The target is Prophage P1 protein 9 from Lactiplantibacillus, a phage transcription regulator of the Cro/CI family; the chain used here may be only one domain of it. Regulators of this family typically bind DNA through a helix-turn-helix fold.

The site has two parts. Its helices supply Ile11, Asn12, Lys18, Glu21, Phe22, Arg51, Asp54 and Ile55, and its loops supply Ser56, Lys57 and Lys58. So a binder meets a greasy patch (Phe22, Ile55) ringed by charged and polar groups.

The binder is a nanobody of 120 residues, and both chains are numbered sequentially from their first residue. Nothing here has been tested at the bench: the structures, and every effect on binding, are a model's predictions.

Target sequence: MRHWLKEWRDINGLTQKKAAEFLDMPETTLASYEQGHRTPSVGRAKKMAVRMNDISKKKRVKWTYFFEDKVHNTSK
Starting nanobody: QVQLVESGGGLVQPGGSLRLSCAASGFTLSDHIMSWVRQAPGEGFEWVSSISKSGFVFDGDSAKGRFTTSRDDAKNTLYLQMSNLQPEDTGVYYCATALTISSIGGLESWGQGTQVTVSS

A model of the two together, with the target as the first chain:
């Protein structure tokens, strides 16, 4: 579960459908990224972070956040 | 000094069109998320639309299919093209800088507003 991604959607008033449209991907793909069932490639994660930061100044997104749940889980 | 000046409001018949402008001075529009919001008499503010720094537009339910938000960076001006206007669109329309899209709680700098009245 990538709670930071849901938080980014919530602060911007976006549903998964609307956020997926903005990020140019199927809604099921974004849902899978949010739930942690799939992980984007590094290239895709970087593109997503750029677009996500285009619409928010409050909660900056780093592309590395997509991989921190794996690093965090390993270093527990 | 940061200024936002809305214009283009007025009286229009149902089904009519208006183009609102928001001229900015003292800052560059494309460095900010910009929003249109409106307030009907006796109501709270309603988010109408936002435009991202790179020019991507998000429409609220009231704007979808009828209103078009755009920005002319050379003129440092934000536009709201409204079509098929109805009496429920009556209100004061404001442009503002925003911290996020679709939020009225994160609006920073506001214009003075322009009155739109839709009446037969």

The starting nanobody has no predicted pose that can be trusted, so its contacts are unknown. It serves as the first template.

### Trial 1: p.Ser52Pro + p.Phe56Leu

The mutant carries p.Ser52Pro + p.Phe56Leu, both in CDR2, and the predicted effect is strongly positive. It becomes the new template. A believable complex now appears, with the binder's Pro52 resting against the target's Asp54 and Leu56 just reaching the target's Arg51. With no reliable "before" picture, the contacts can't show what each edit contributes, and the gain belongs to the pair.

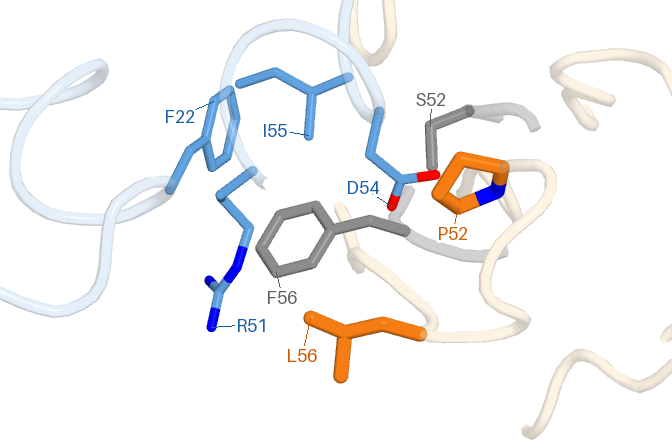
Close-up of p.Ser52Pro and p.Phe56Leu, old side chains gray and new ones orange, with the target's Phe22, Arg51, Asp54 and Ile55 in blue. In every panel, a dashed line is a polar contact in that particular model; a bond that most other predictions lack is treated as absent in the text.

### Trial 2: p.Phe58Tyr + p.Thr100Asn

This mutant combines p.Phe58Tyr in CDR2 with p.Thr100Asn in CDR3. The predicted effect is strongly negative, and the template stays. In the template, Phe58 lies against the target's Phe22 and Ile55, while Thr100 hydrogen-bonds to the target's Asn12 and Ser56 and touches both. The mutant's pose is too uncertain to say what replaces these contacts. Tyr keeps the aromatic ring and Asn is still polar, so neither swap looks drastic on paper, and the pair can't be untangled here.

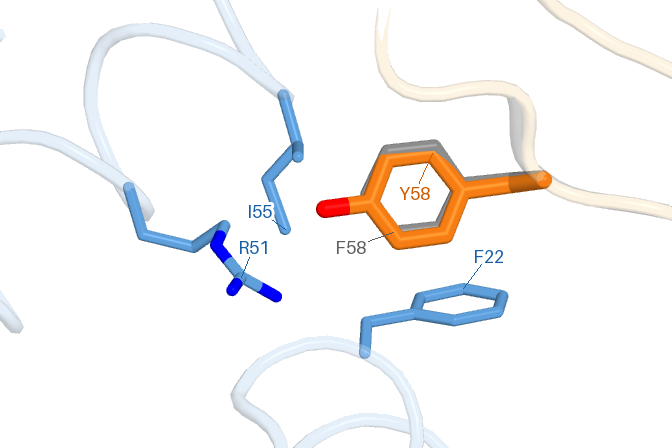
Close-up of p.Phe58Tyr, laid onto the earlier design's pose, with the target's Phe22, Arg51 and Ile55.

### Trial 3: p.Lys53Val + p.Thr100Asn

Here p.Lys53Val in CDR2 joins p.Thr100Asn in CDR3; again the predicted effect is strongly negative, and the template is kept. The binder's Lys53 makes only marginal contact with the target's Asp54, so there is little to lose there. Thr100 has much more at stake, with its hydrogen bonds to Asn12 and Ser56. That makes position 100 the likelier source of trouble, though this mutant doesn't isolate it, and its own contacts can't be read reliably.

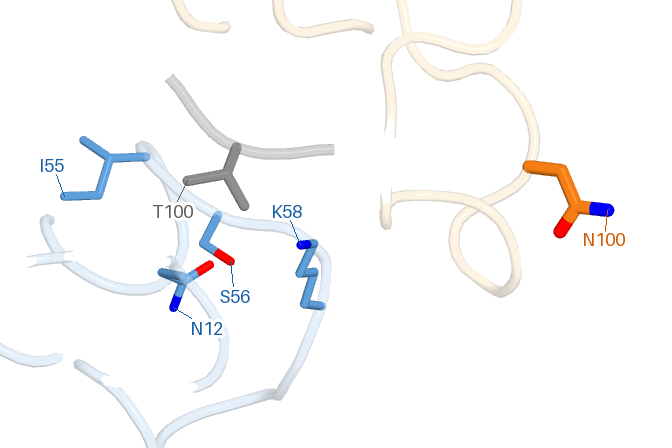
Close-up of p.Thr100Asn, laid onto the earlier design's pose, with the target's Asn12, Ile55, Ser56 and Lys58.

### Trial 4: p.Lys53Val + p.Phe58Tyr

With p.Lys53Val + p.Phe58Tyr, both in CDR2, the predicted effect is neutral, so the template doesn't change. The contacts agree: Val53 still grazes the target's Asp54, and Tyr58 still sits against Phe22 and Ile55. The likely reason is that Tyr keeps the aromatic ring that meets this greasy patch.

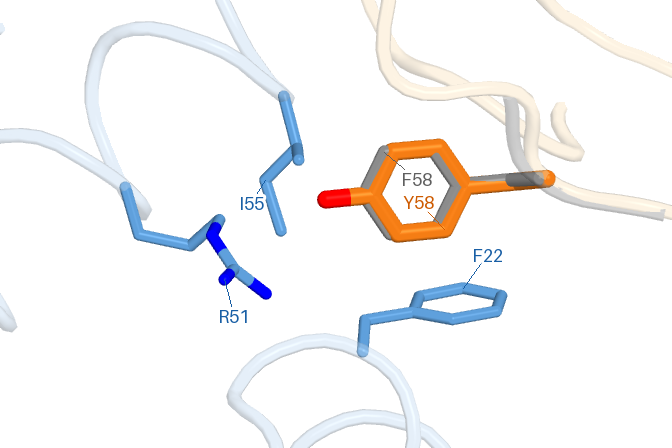
Close-up of p.Phe58Tyr with the target's Phe22, Arg51 and Ile55.

### Trial 5: p.Ile33Leu + p.Ser54His + p.Phe58Asp + p.Leu99Phe

Four edits go in together: p.Ile33Leu in CDR1, p.Ser54His and p.Phe58Asp in CDR2, and p.Leu99Phe in CDR3. The predicted effect is strongly negative, and the template remains.

Each position is busy in the template. Ile33 touches the target's Ile55 and Ser56. Ser54 hydrogen-bonds to the target's Asp54 through both its backbone and its side chain. Phe58 covers Phe22 and Ile55. Leu99 pairs backbone to backbone with the target's Lys57 and rests on Lys58. None of this can be traced in the mutant, which has no dependable pose. Asp58 is a plausible contributor, since it brings a negative charge to a greasy patch, but four simultaneous edits can't be ranked.

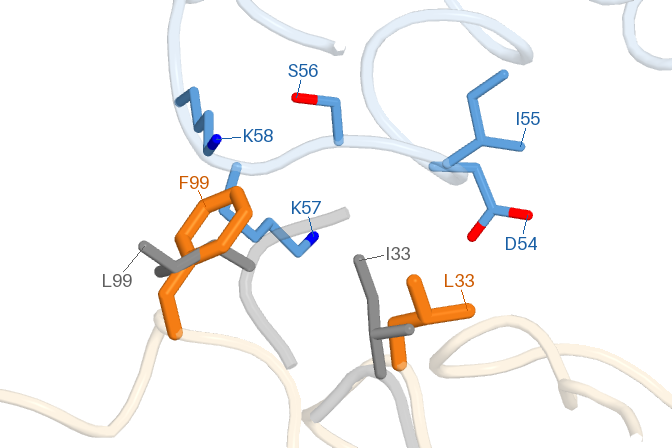
Close-up of p.Leu99Phe and p.Ile33Leu, laid onto the earlier design's pose, with the target's Asp54, Ile55, Ser56, Lys57 and Lys58.

### Trial 6: p.Thr100Asn

Now p.Thr100Asn stands alone in CDR3. Its predicted effect is strongly negative, and the template holds. This isolates the edit: on this template, replacing Thr100 is enough to lose the trusted pose, along with the modelled hydrogen bonds to the target's Asn12 and Ser56. Why is less clear. Asn can form hydrogen bonds too, so polarity alone doesn't account for the result, and the contacts don't explain it further.

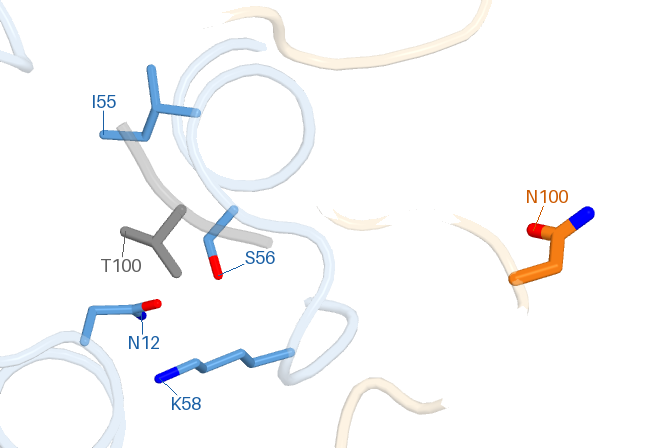
Close-up of p.Thr100Asn, laid onto the earlier design's pose, with the target's Asn12, Ile55, Ser56 and Lys58.

### Trial 7: p.Ser54Pro + p.Phe58Leu + p.Leu99Gln + p.Ser102Arg

The mutant takes p.Ser54Pro and p.Phe58Leu in CDR2, plus p.Leu99Gln and p.Ser102Arg in CDR3. Predicted effect: strongly negative, with no change of template. The positions at stake are Ser54 (hydrogen bonds to the target's Asp54), Phe58 (against Phe22 and Ile55), Leu99 (paired with Lys57, resting on Lys58) and Ser102 (against Phe22). The mutant's contacts are unresolved. Pro has no side-chain hydroxyl, so Ser54's side-chain bond to Asp54 can't survive, which may be part of the loss. The other three edits could matter as much.

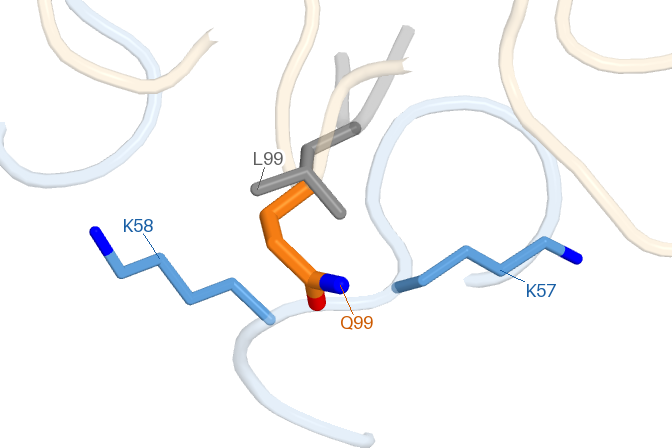
Close-up of p.Leu99Gln with the target's Lys57 and Lys58.

### Trial 8: p.Ile33Tyr + p.Lys53Asn + p.Ser54Arg + p.Ser102Leu

This set spans all three loops: p.Ile33Tyr in CDR1, p.Lys53Asn and p.Ser54Arg in CDR2, and p.Ser102Leu in CDR3. The predicted effect is strongly negative, and the template stands. Ile33 meets the target's Ile55 and Ser56, Ser54 bonds to Asp54, Ser102 lies on Phe22, and Lys53 contributes little. Arg54 should be attracted to Asp54 by charge, so charge doesn't explain the failure. Bulk might, since Tyr33, Arg54 and Leu102 are all larger than the residues they replace. No single edit can be blamed.

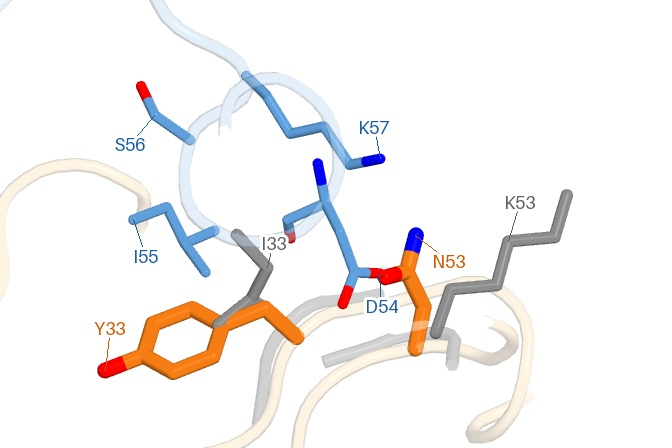
Close-up of p.Ile33Tyr and p.Lys53Asn, laid onto the earlier design's pose, with the target's Asp54, Ile55, Ser56 and Lys57.

### Trial 9: p.Phe58Leu + p.Leu99Ile

Both edits, p.Phe58Leu in CDR2 and p.Leu99Ile in CDR3, swap one greasy side chain for another. Even so, the predicted effect is strongly negative, and the template is unchanged. Phe58 loses its ring, which in the template faces the target's Phe22 and Ile55. Leu99 changes only in shape, beside Lys57 and Lys58. The missing ring is the more obvious suspect, but the pair doesn't prove it, and the mutant gives no firm pose to check.

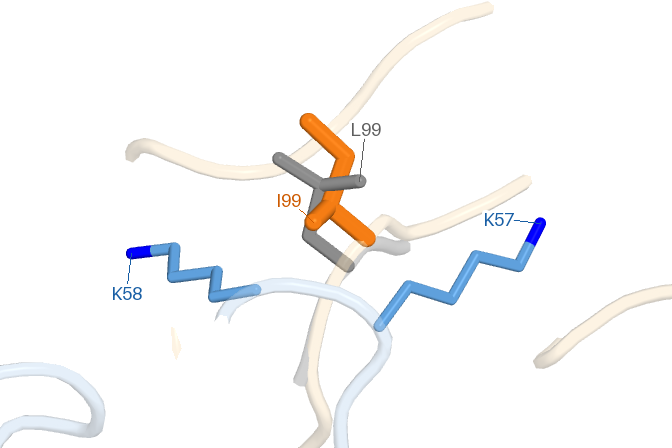
Close-up of p.Leu99Ile with the target's Lys57 and Lys58.

### Trial 10: p.Ile33Val + p.Phe58Leu + p.Ile101Leu + p.Ser102Trp

The edits are p.Ile33Val in CDR1, p.Phe58Leu in CDR2, and p.Ile101Leu and p.Ser102Trp in CDR3. Together their predicted effect is strongly negative; the template carries on. Ile101 is a newcomer to the story: it touches the target's Phe22 and Ile55 and pairs backbone to backbone with Ile55. Its neighbour Ser102 also sits on Phe22, where Trp is far larger and may not fit. Since p.Phe58Leu is present again and the pose is unreliable, the cause stays open.

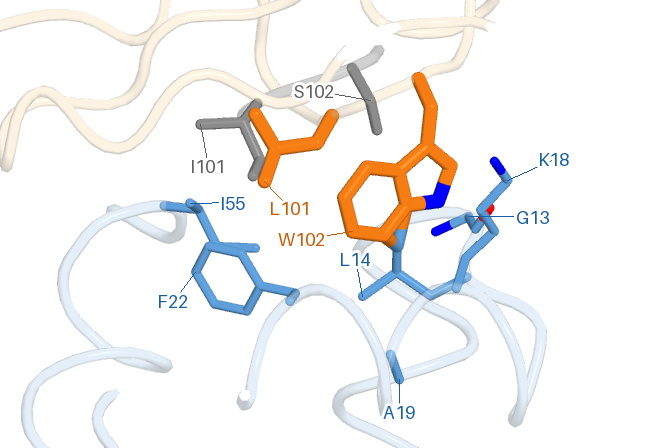
Close-up of p.Ile101Leu and p.Ser102Trp with the target's Gly13, Leu14, Lys18, Ala19, Phe22 and Ile55.

### Trial 11: p.Pro52Thr + p.Thr100Asn

Here p.Pro52Thr in CDR2 accompanies p.Thr100Asn in CDR3, and the predicted effect is neutral. The template stays as it is. Thr52 gains a hydrogen bond to the target's Asp54 and reaches Ile55 as well. Asn100 loses Thr100's hydrogen bonds but still touches Ser56 and now Lys58. Because p.Thr100Asn alone is strongly negative on this same template, Thr52 appears to offset it, perhaps because its hydroxyl offers Asp54 a polar partner that Pro52 lacks.

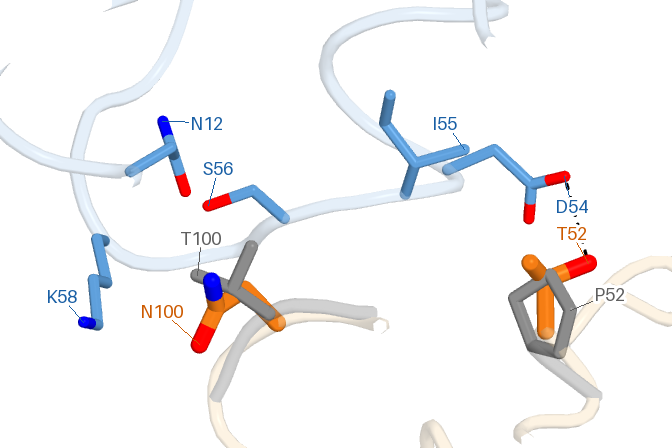
Close-up of p.Thr100Asn and p.Pro52Thr with the target's Asn12, Asp54, Ile55, Ser56 and Lys58.

### Trial 12: p.Phe58Leu

A single CDR2 edit, p.Phe58Leu, gives a predicted effect that is strongly negative, and the template is retained. This time nothing else can share the blame. Leu is greasy but has no ring, whereas Tyr, which has one, is tolerated alongside p.Lys53Val. The inference is that the target's Phe22 and Ile55 call for an aromatic partner, not just a greasy one.

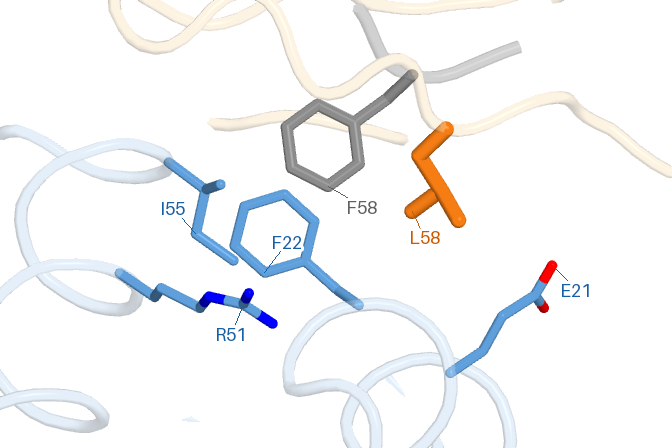
Close-up of p.Phe58Leu with the target's Glu21, Phe22, Arg51 and Ile55.

### Trial 13: p.Pro52Thr + p.Lys53Val + p.Thr100Asn + p.Ser102Ala

The mutant joins p.Pro52Thr and p.Lys53Val in CDR2 to p.Thr100Asn and p.Ser102Ala in CDR3. The predicted effect is positive, and all four edits pass into the new template.

Thr52 again bonds to the target's Asp54 and touches Ile55. Asn100 now hydrogen-bonds to Asn12 while resting on Ser56 and Lys58. Val53 lightly touches Asp54 and Lys57, and Ala102 stays on Phe22. One small cost is that Ile33 no longer touches Ser56. Thr52 and Asn100 as a pair are only neutral, so the gain seems to need Val53, Ala102 or both. Ala's nonpolar side chain suits Phe22, but the two aren't separated.

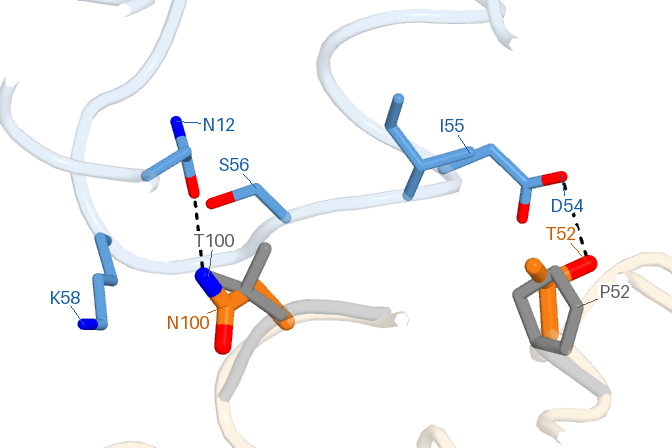
Close-up of p.Thr100Asn and p.Pro52Thr with the target's Asn12, Asp54, Ile55, Ser56 and Lys58.

### Trial 14: p.Leu56Phe

One CDR2 edit, p.Leu56Phe, restores the residue found in the starting nanobody. Its predicted effect is strongly negative, so the template keeps Leu56. There, Leu56 rests on the target's Arg51; with Phe56 no pose can be trusted. The bulkier ring may simply be too large for this spot. The result also suggests that p.Phe56Leu matters to the gain in Trial 1, although the surrounding residues have changed since.

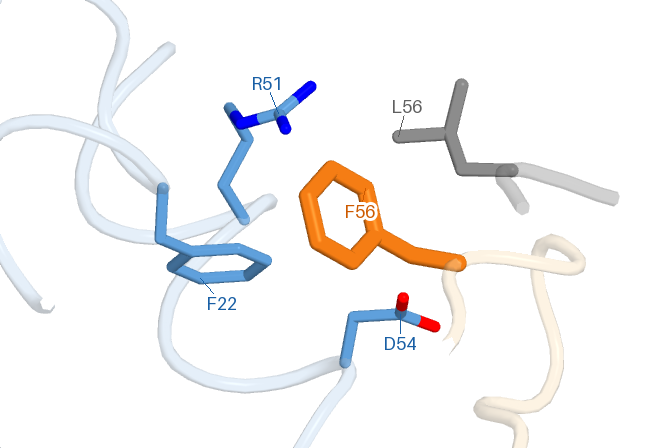
Close-up of p.Leu56Phe with the target's Phe22, Arg51 and Asp54.

### Trial 15: p.Phe58Val

The edit is p.Phe58Val in CDR2, and the predicted effect is strongly negative; the template is untouched. This mutant does keep a readable pose, which makes it instructive. Val58 still meets the target's Phe22 but no longer reaches Ile55. A small side chain without a ring apparently covers too little of the patch.

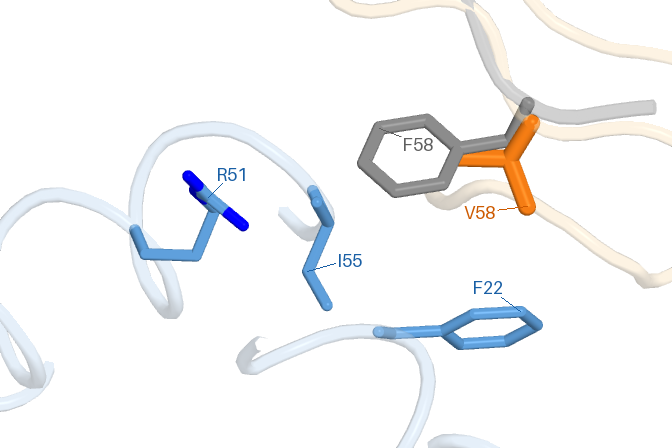
Close-up of p.Phe58Val with the target's Phe22, Arg51 and Ile55.

### Trial 16: p.Phe58Tyr

At the same position, p.Phe58Tyr on its own has a neutral predicted effect, and the template continues with Phe58. Tyr58 holds on to both the target's Phe22 and Ile55. The ring seems to be what counts, with the added hydroxyl neither helping nor hurting.

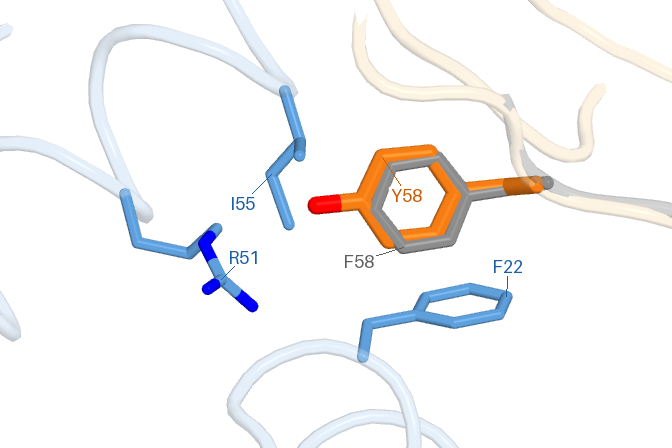
Close-up of p.Phe58Tyr with the target's Phe22, Arg51 and Ile55.

### Trial 17: p.Gly105Asp

The edit p.Gly105Asp lies in CDR3, and the predicted effect is positive, so Asp105 joins the template. Neither Gly105 nor Asp105 has a lasting contact with the target, so the contacts don't explain the gain. The new negative charge might be drawn to the lysine-rich surface from a distance, but that is only a guess.

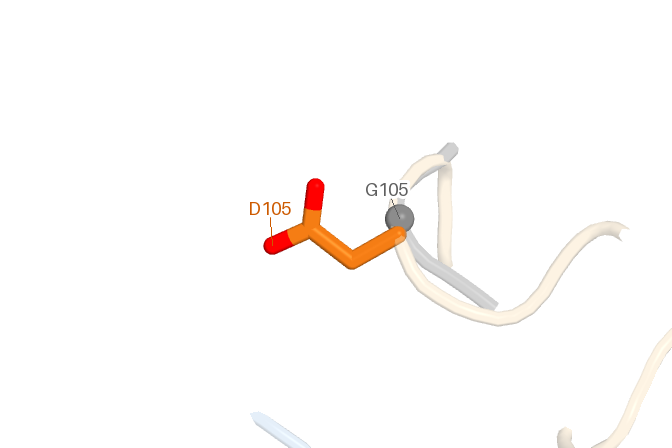
Close-up of p.Gly105Asp, with no target residue close enough to be drawn.

### The final design

The trials end here, and the Trial 17 mutant is the overall best, with a predicted effect that is strongly positive relative to the starting nanobody. It differs from the start by p.Ser52Thr, p.Lys53Val, p.Phe56Leu, p.Thr100Asn, p.Ser102Ala and p.Gly105Asp.

Final nanobody: QVQLVESGGGLVQPGGSLRLSCAASGFTLSDHIMSWVRQAPGEGFEWVSSITVSGLVFDGDSAKGRFTTSRDDAKNTLYLQMSNLQPEDTGVYYCATALNIASIDGLESWGQGTQVTVSS

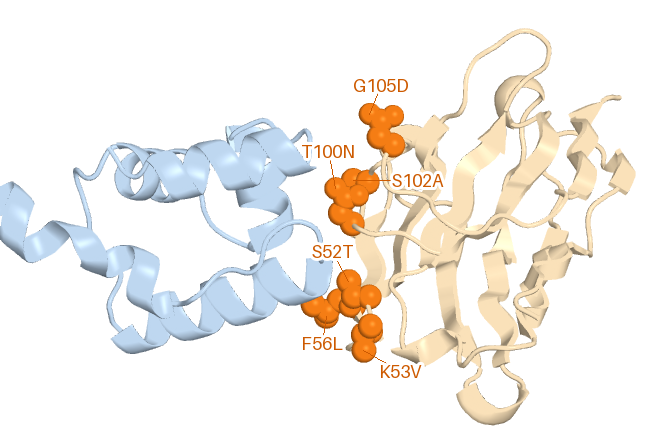
The whole final complex, target pale blue and binder pale orange, with the side chains that differ from the start shown as orange spheres.

### What this target wants from a binder

The predictions favor an aromatic side chain at binder position 58, over the target's Phe22 and Ile55. Phe and Tyr do equally well there, while Leu and Val each fail alone. Trp47, Ile101 and a small residue at 102 complete the cover on Phe22. Ala102 belongs to a successful set, whereas Arg, Leu and Trp at 102 appear only in failing sets.

Around the target's Asp54, the predictions favor small hydroxyl side chains: Thr52, and Ser54 with its two hydrogen bonds. Replacing Ser54 with His, Pro or Arg always coincides with failure, though never alone. Position 53 is more forgiving and accepts Val.

Leu56 suits the target's Arg51, and Phe there is best avoided. Position 100 depends on its surroundings: Asn fails beside Pro52 but is accepted beside Thr52, so test those two positions together.

Ile33 against Ile55, and Leu99 beside Lys57 and Lys58, are sensible to keep, but their replacements were never tried alone. At the edge, Asp31 hydrogen-bonds to Lys57 through its backbone, and Lys64 forms a salt bridge with Glu21 despite sitting near the like-charged Lys18. Finally, Asp105 is a reminder that a predicted gain can come from a residue that never touches the target.